# Side-chain swaps in a nanobody against a PqqD family protein

Target, a PqqD family protein from Candidatus Helarchaeota archaeon (possibly one domain of it): MAKLKLSEDVEIEEKEEYISRELGAVLVNYQTTKFYETNDTGTFIIKLIQGSKTTDEIVEAICAEYEVDEATAQEDFDEFIGKLQQYELIEG

Starting nanobody: QVQLQESGGGLVQAGGSLRLSCAASGRTSSINAMGWFRKAPGKEREFVAAILLIIDRIYYADSVKGRFAFSRDNAKNTVYLQMNSLKPEDTAVYYCVALTGGDAALRDENDYDYWGQGTQVTVSS

Predicted structure:
Amino acid sequence: MAKLKLSEDVEIEEKEEYISRELGAVLVNYQTTKFYETNDTGTFIIKLIQGSKTTDEIVEAICAEYEVDEATAQEDFDEFIGKLQQYELIEG
Amino acid sequence: QVQLQESGGGLVQAGGSLRLSCAASGRTSSINAMGWFRKAPGKEREFVAAILLIIDRIYYADSVKGRFAFSRDNAKNTVYLQMNSLKPEDTAVYYCVALTGGDAALRDENDYDYWGQGTQVTVSS
């Protein structure tokens, strides 16, 4: 069972309502300044990663929360994680 | 699209100060970050400082931290770089930069969509 974690020096900053009209967050590495803006779905996933959920548990949670099938959830999850890995925002 | 206009460069003695300005115009609501890079003769372009506007967070290169102060005036779509305790090695053309992407590295010059024409800063010893 694989577990993911945010890279060292990475913080998640949720957008403030009066600053932004869109819900979501920004992951940013304090040292490298690499950042990734994400929506509420991405924020949901990151909070599960911070809660030490396995990849399987996260995919199950996506299916339940957004009422999508497992294949769709897995594909979207993999794409999201791949982008975070590209920006060195996540390990594992 | 977006246009950036720098001002405030010049000649100053070591230990002195200068304040750079960069005014943005055009489709400024799409800007997610603004900042400064510099290019000295014979050197690669170098990150100086930037603000990630969507979370109001400022970042500096280690070489300028504590000496340079970044600020902004949201009403005028203008950012400033207050440069104190200037050294001869700060001599460069300073470029204002902006990006509109949702995923980038603020220190990576290739991630910036818009560049000003540059303003010369010369620090004499």
């Amino acid at each position: 069972m694989a577990k993911l974690k945010l890279s060292e020096d990475v913080e998640i900053e949720e957008k403030e309502e009066y600053i932004s009209r869109e819900l979501g967050a920004v992951l940013v590495n304090y040292q490298t300044t690499k950042f990734y803006e994400t929506n509420d779905t991405g924020t949901f996933i990151i909070k599960l990663i911070q809660g030490s959920k396995t990849t399987d548990e996260i995919v199950e949670a996506i299916c339940a929360e957004y009422e999508v099938d497992e294949a769709t959830a897995q594909e979207d999850f993999d794409e999201f994680i791949g982008k975070l890995q590209q920006y060195e925002l996540i390990e594992g | 699209q977006v246009q950036l206009q720098e001002s405030g460069g010049g000649l100053v003695q070591a230990g002195g100060s200068l304040r750079l300005s960069c005014a943005a115009s055009g489709r400024t609501s799409s800007i997610n970050a603004m900042g400064w890079f510099r290019k000295a003769p014979g050197k690669e372009r170098e990150f100086v400082a930037a603000i990630l506007l969507i979370i109001d967070r400022i970042y500096y290169a280690d070489s300028v931290k504590g000496r340079f102060a970044f600020s902004r005036d949201n009403a005028k779509n203008t950012v400033y770089l207050q440069m104190n305790s200037l050294k001869p090695e700060d001599t460069a053309v300073y470029y204002c930069v902006a990006l509109t992407g949702g995923d980038a590295a603020l220190r990576d010059e290739n991630d910036y969509d818009y560049w000003g024409q540059g303003t010369q800063v010369t620090v004499s010893s």

The site centres on the target strand from T33 to E37. The nanobody's CDR3 loop runs alongside it, making backbone hydrogen bonds, and reaches target Y87 on a helix. CDR2 meets target E13 and V26 on other strands.

Numbering is sequential along each chain, with no antibody scheme. All structures and changes in binding are computed predictions, unconfirmed by measurement. Swaps are always in the nanobody, and each variant is compared with the baseline, the best design so far.

## I55V/L99K

Problem: What happens with I55V in CDR2 and L99K in CDR3?

Solution: The pair is predicted to be harmful. In the baseline, I55 rests against target E13 and V26, and L99 against target F35. The variant cannot be placed reliably. Valine may fall short of its partners, or lysine's charge may suit the aromatic ring poorly.

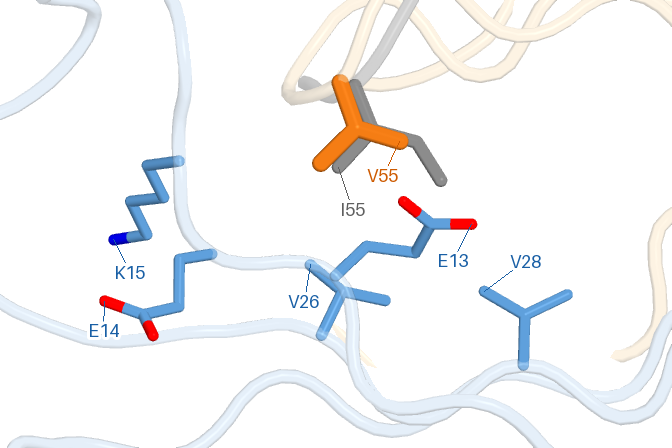
I55V near target E13, V26 and V28, with the old side chain gray, the new one orange and target residues blue. The close-ups each come from a single predicted structure, whose polar contacts are dashed; the text follows the consensus of the predictions, so the two can differ.

## G101D/L106F

Problem: How does CDR3 take G101D/L106F?

Solution: These swaps are predicted to be harmful. G101 only grazes target F35, whereas L106 hydrogen-bonds to target T33 through its backbone and nestles against T33 and F35. The new arrangement is uncertain, but a rigid ring could crowd the space that leucine fills.

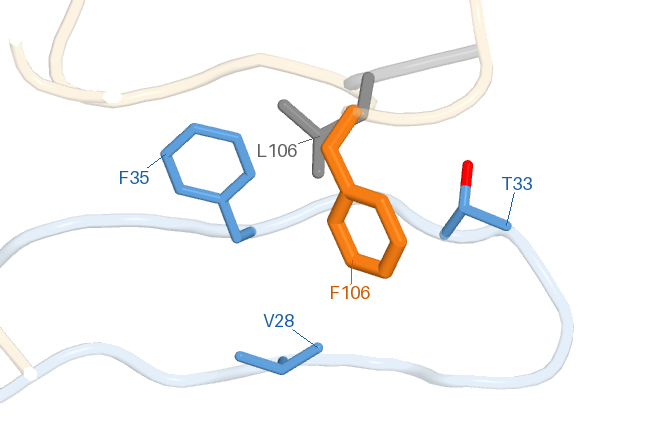
L106F beside target V28, T33 and F35.

## G101V/G102Y

Problem: What if two CDR3 glycines gain side chains, in G101V/G102Y?

Solution: The change is predicted to be harmless, with no clear gain, so the baseline stays. G101 skims target F35, and G102 pairs its backbone with target E37. The variant has no dependable pose, so the result is tentative and contacts cannot explain it.

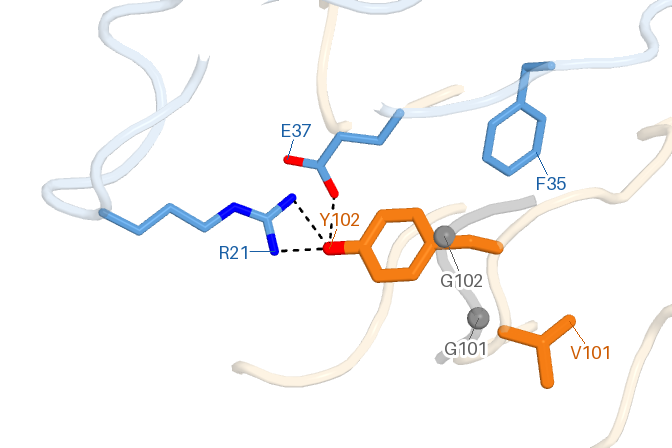
G102Y and G101V with target R21, F35 and E37.

## I55Y/L106T

Problem: What follows from I55Y in CDR2 with L106T in CDR3?

Solution: The combination is predicted to be harmful, and its binding geometry is unresolved. Tyrosine may be too large where I55 meets target E13 and V26. Threonine, shorter and more polar than L106, may cover target T33 and F35 less well.

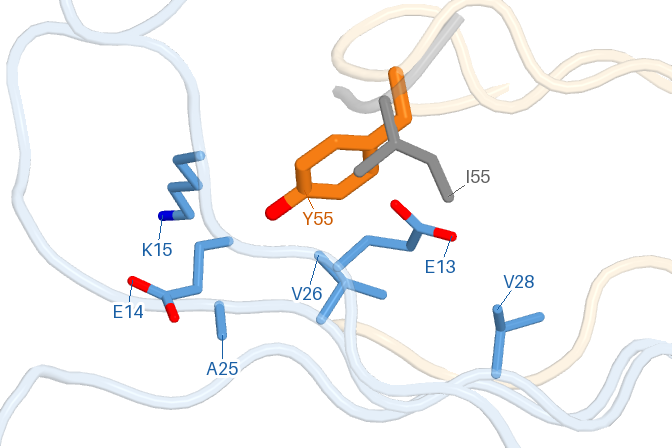
I55Y, laid onto the earlier design's pose, near target E13, V26 and V28.

## R57P/G101E

Problem: How does the nanobody fare with R57P/G101E?

Solution: This variant is predicted to be harmful. Proline cannot keep the salt bridge from R57 to target E13, and it constrains the CDR2 backbone. Glutamate adds a charge where G101 brushes target F35. With no trustworthy pose, either remains a possible cause.

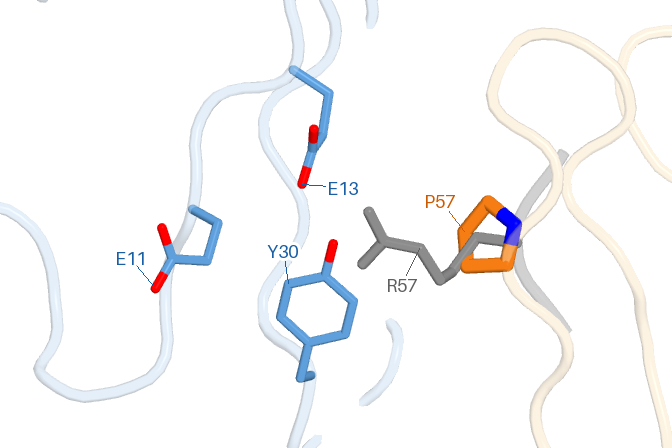
R57P with target E11, E13 and Y30.

## N32G/A104Y

Problem: What comes of N32G in CDR1 and A104Y in CDR3?

Solution: Together they are predicted to be harmful. N32 has only marginal contact with target E37, but A104 lies against target F35 and shares a backbone hydrogen bond with it. The variant's placement is unclear, though tyrosine plausibly lacks room so close to the strand.

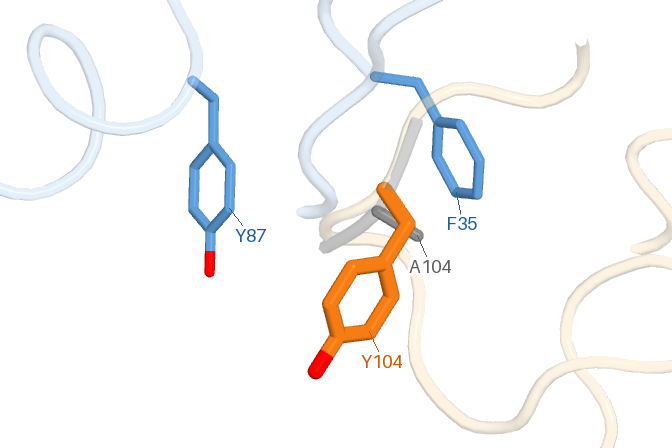
A104Y near target F35 and Y87.

## A104G/R107Q

Problem: What is the effect of A104G/R107Q in CDR3?

Solution: The pair is predicted to be helpful and becomes the baseline. G104 gives up alanine's side-chain contact with target F35 but keeps the backbone bond. Q107, like arginine, leans on target T33 and bonds to it through the backbone. Nanobody Y59 also gains contact with target Y30. Glycine may let the loop settle more comfortably, although losing arginine's charge could matter as much.

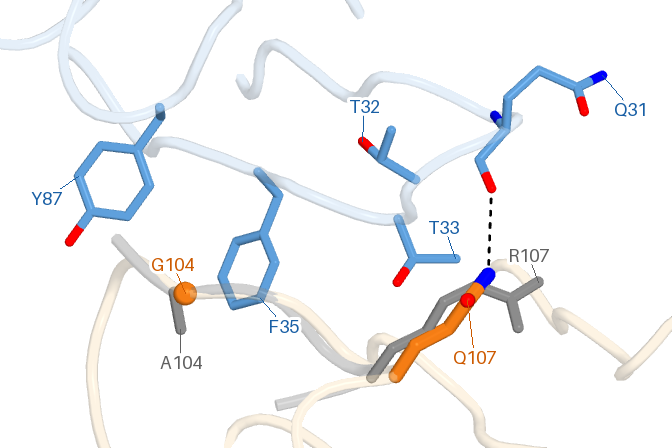
A104G and R107Q with target T32, T33, F35 and Y87.

## L52N/L99Q

Problem: What if two leucines become amides, in L52N/L99Q?

Solution: The swaps are predicted to be very harmful. L52 in CDR2 covers target V28 and F35, and L99 in CDR3 also touches F35. No reliable complex emerges. Polar amides probably make poor partners for this hydrophobic patch, where burial would cost them their bonds to water.

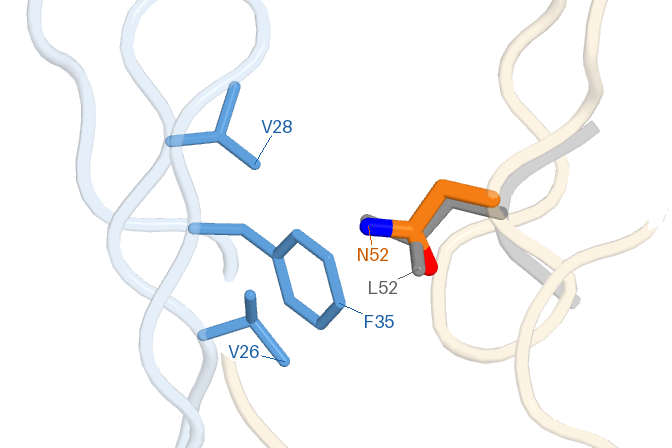
L52N beside target V26, V28 and F35.

## R57K/G102E/G104A

Problem: How does R57K/G102E/G104A compare with the baseline?

Solution: The trio is predicted to be harmful, although the main contacts survive. K57 keeps the salt bridge to target E13, E102 keeps the backbone bond to target E37, and A104 retains its bond to target F35 while regaining side-chain contact. These contacts do not explain the loss; repulsion between nanobody E102 and target E37 is one possibility.

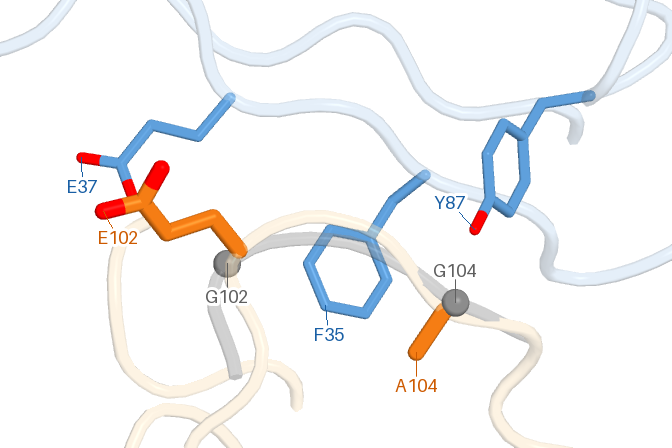
G104A and G102E with target F35, E37 and Y87.

## G104S/A105D/Q107K

Problem: What does G104S/A105D/Q107K do to CDR3?

Solution: It is predicted to be very harmful. In the baseline, G104, A105 and Q107 track target F35, K34 and T33 respectively. The variant finds no convincing position. Adding a side chain at 104 and two charges nearby may disrupt the strand pairing.

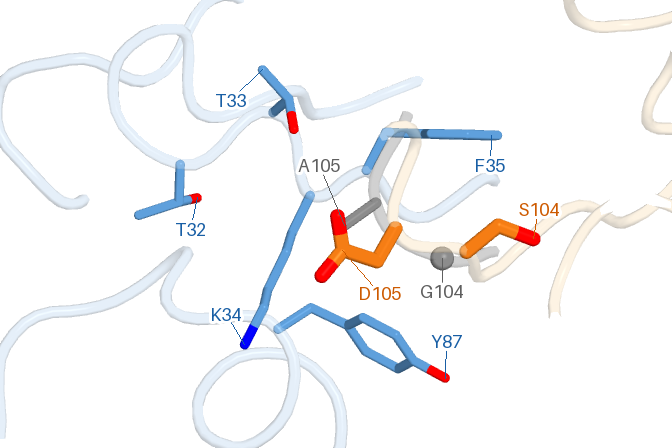
G104S and A105D along target T33, K34 and F35.

## G101N/G104N

Problem: What happens when asparagine replaces two glycines, in G101N/G104N?

Solution: This change is predicted to be very harmful and leaves the pose in doubt. G101 has little contact with target F35, while G104 bonds directly to its backbone. Crowding at 104 would fit the other variants there, though N101 may contribute.

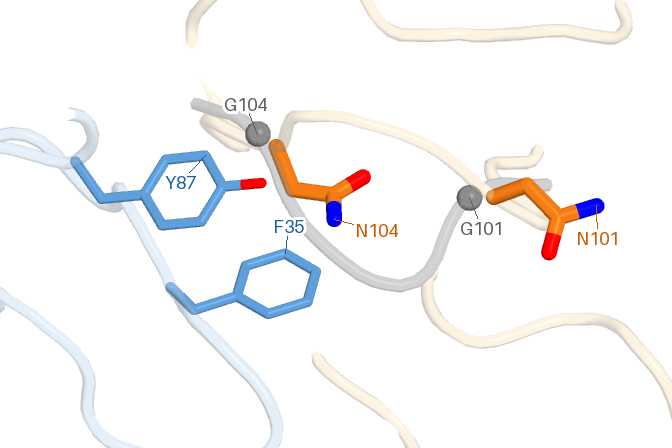
G104N and G101N with target F35 and Y87.

## G102R

Problem: What does G102R do on its own?

Solution: The swap is predicted to be helpful and is carried forward. R102 keeps glycine's backbone bond to target E37, lies against that residue, and adds salt bridges to target E22 and E37. Attraction to the two acids apparently outweighs the nearby positive charge of target K15.

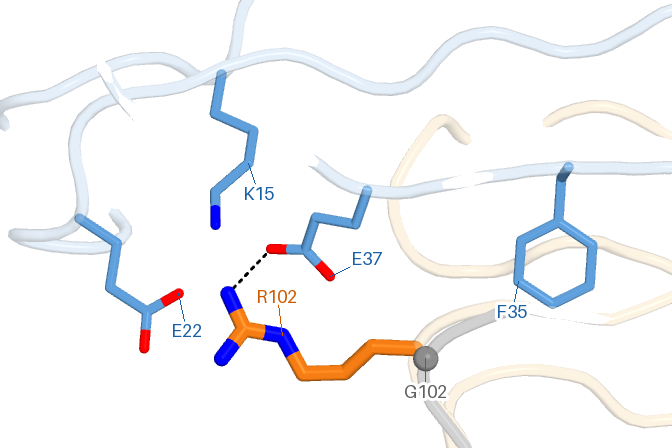
G102R among target K15, E22, F35 and E37.

## R102T/A105D

Problem: How does CDR3 respond to R102T/A105D?

Solution: The pair is predicted to be harmful. T102 still touches target E37 and keeps the backbone bond, but both salt bridges vanish. D105 stays against target K34 and adds a hydrogen bond to target T33. Nanobody L106 and Q107 lose backbone bonds to T33, though Q107 makes another bond to it. Either the lost charge pairing or the rearranged bonding could be responsible.

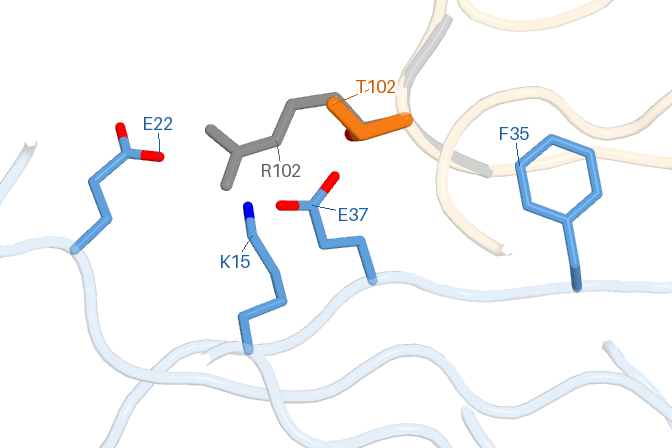
R102T with target K15, E22, F35 and E37.

## G101S

Problem: What difference does G101S make?

Solution: It is predicted to be harmless but brings no advantage, so G101 stays. Serine, like glycine, makes only glancing contact with target F35, which suggests that a small side chain here has little to do.

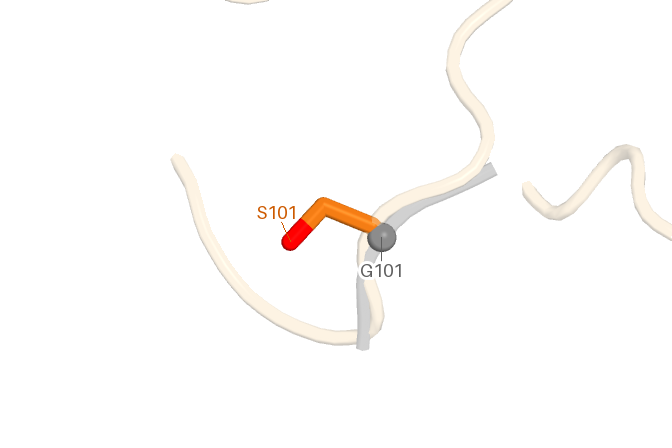
G101S, with no target residue close enough to be drawn.

## I54S/D103E

Problem: What results from I54S in CDR2 and D103E in CDR3?

Solution: These swaps are predicted to be helpful and join the baseline. S54 trades isoleucine's contact with target V26 for a hydrogen bond to target E37, and nanobody N32 now bonds to E37 too. E103 preserves aspartate's contacts with target Y36 and Y87, including the hydrogen bond to Y87. Its extra methylene seems to supply the reach for a new salt bridge to target K83. Either swap could account for the gain.

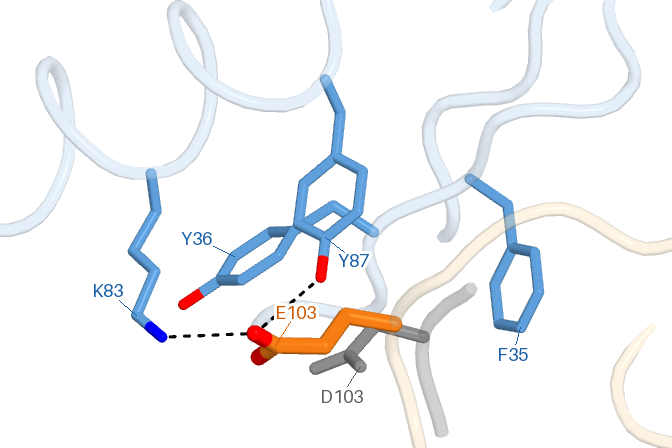
D103E with target Y36, K83 and Y87.

## R57T/Y59F/A105I

Problem: What is the effect of R57T/Y59F in CDR2 together with A105I in CDR3?

Solution: The set is predicted to be helpful and is kept. T57 gives up arginine's salt bridges to target E11 and E13 and rests against target Y30. F59 stays on target V28 and exchanges contact with target T33 for Y30. I105 offers target K34 a larger nonpolar surface than alanine does.

Nanobody S54 gains a backbone bond with target E16, although nanobody D56 comes near that like charge. The Q107 hydrogen bond moves from the backbone of target Q31 to that of T32. Better nonpolar packing may outweigh the lost salt bridges, but no swap is isolated.

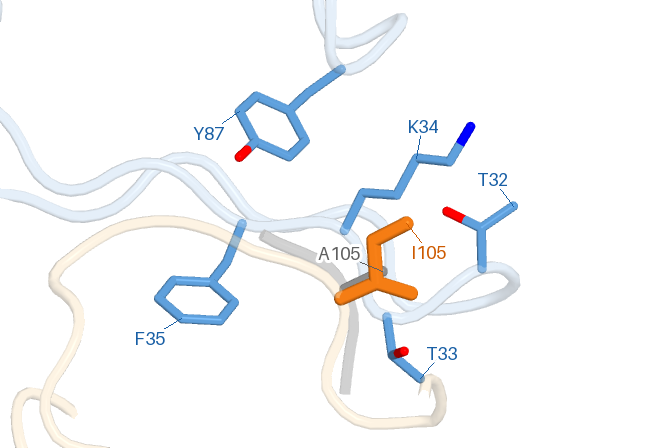
A105I beside target T33, K34 and F35.

## What this target wants from a binder

The best design carries I54S/R57T/Y59F/G102R/D103E/A104G/A105I/R107Q. It is predicted to be far better than the start, with a confidently modelled interface.

Its sequence: QVQLQESGGGLVQAGGSLRLSCAASGRTSSINAMGWFRKAPGKEREFVAAILLSIDTIFYADSVKGRFAFSRDNAKNTVYLQMNSLKPEDTAVYYCVALTGREGILQDENDYDYWGQGTQVTVSS

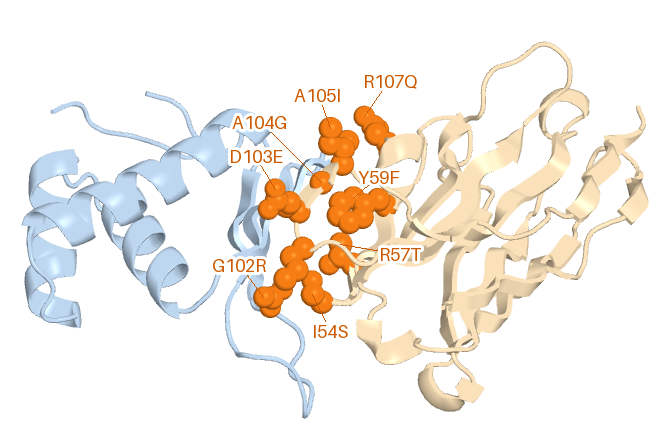
The final complex, target pale blue and nanobody pale orange, with side chains that differ from the start as orange spheres.

The predictions favor a CDR3 whose backbone pairs with target E37, F35 and T33 through nanobody positions 102, 104 and 106. Glycine is preferred at 104, although it is never tested alone. Arginine at 102 is the only gain traced to a single swap; it suits the acidic surroundings, even though its salt bridges are absent from the final model.

The favored nonpolar contacts come from nanobody L52, L99 and L106 around target F35, I55 at target V26, F59 at target V28 and Y30, and I105 at target K34. Among polar residues, the predictions favor nanobody E103 reaching target K83 and Y87, S54 and N32 bonding to target E37, and neutral T57 and Q107 beside target Y30 and T33. Position 101 contributes little.

On the evidence of combined swaps, the predictions argue against polar replacements for the leucines around target F35, larger side chains at nanobody position 104, and acids at 102 or 105.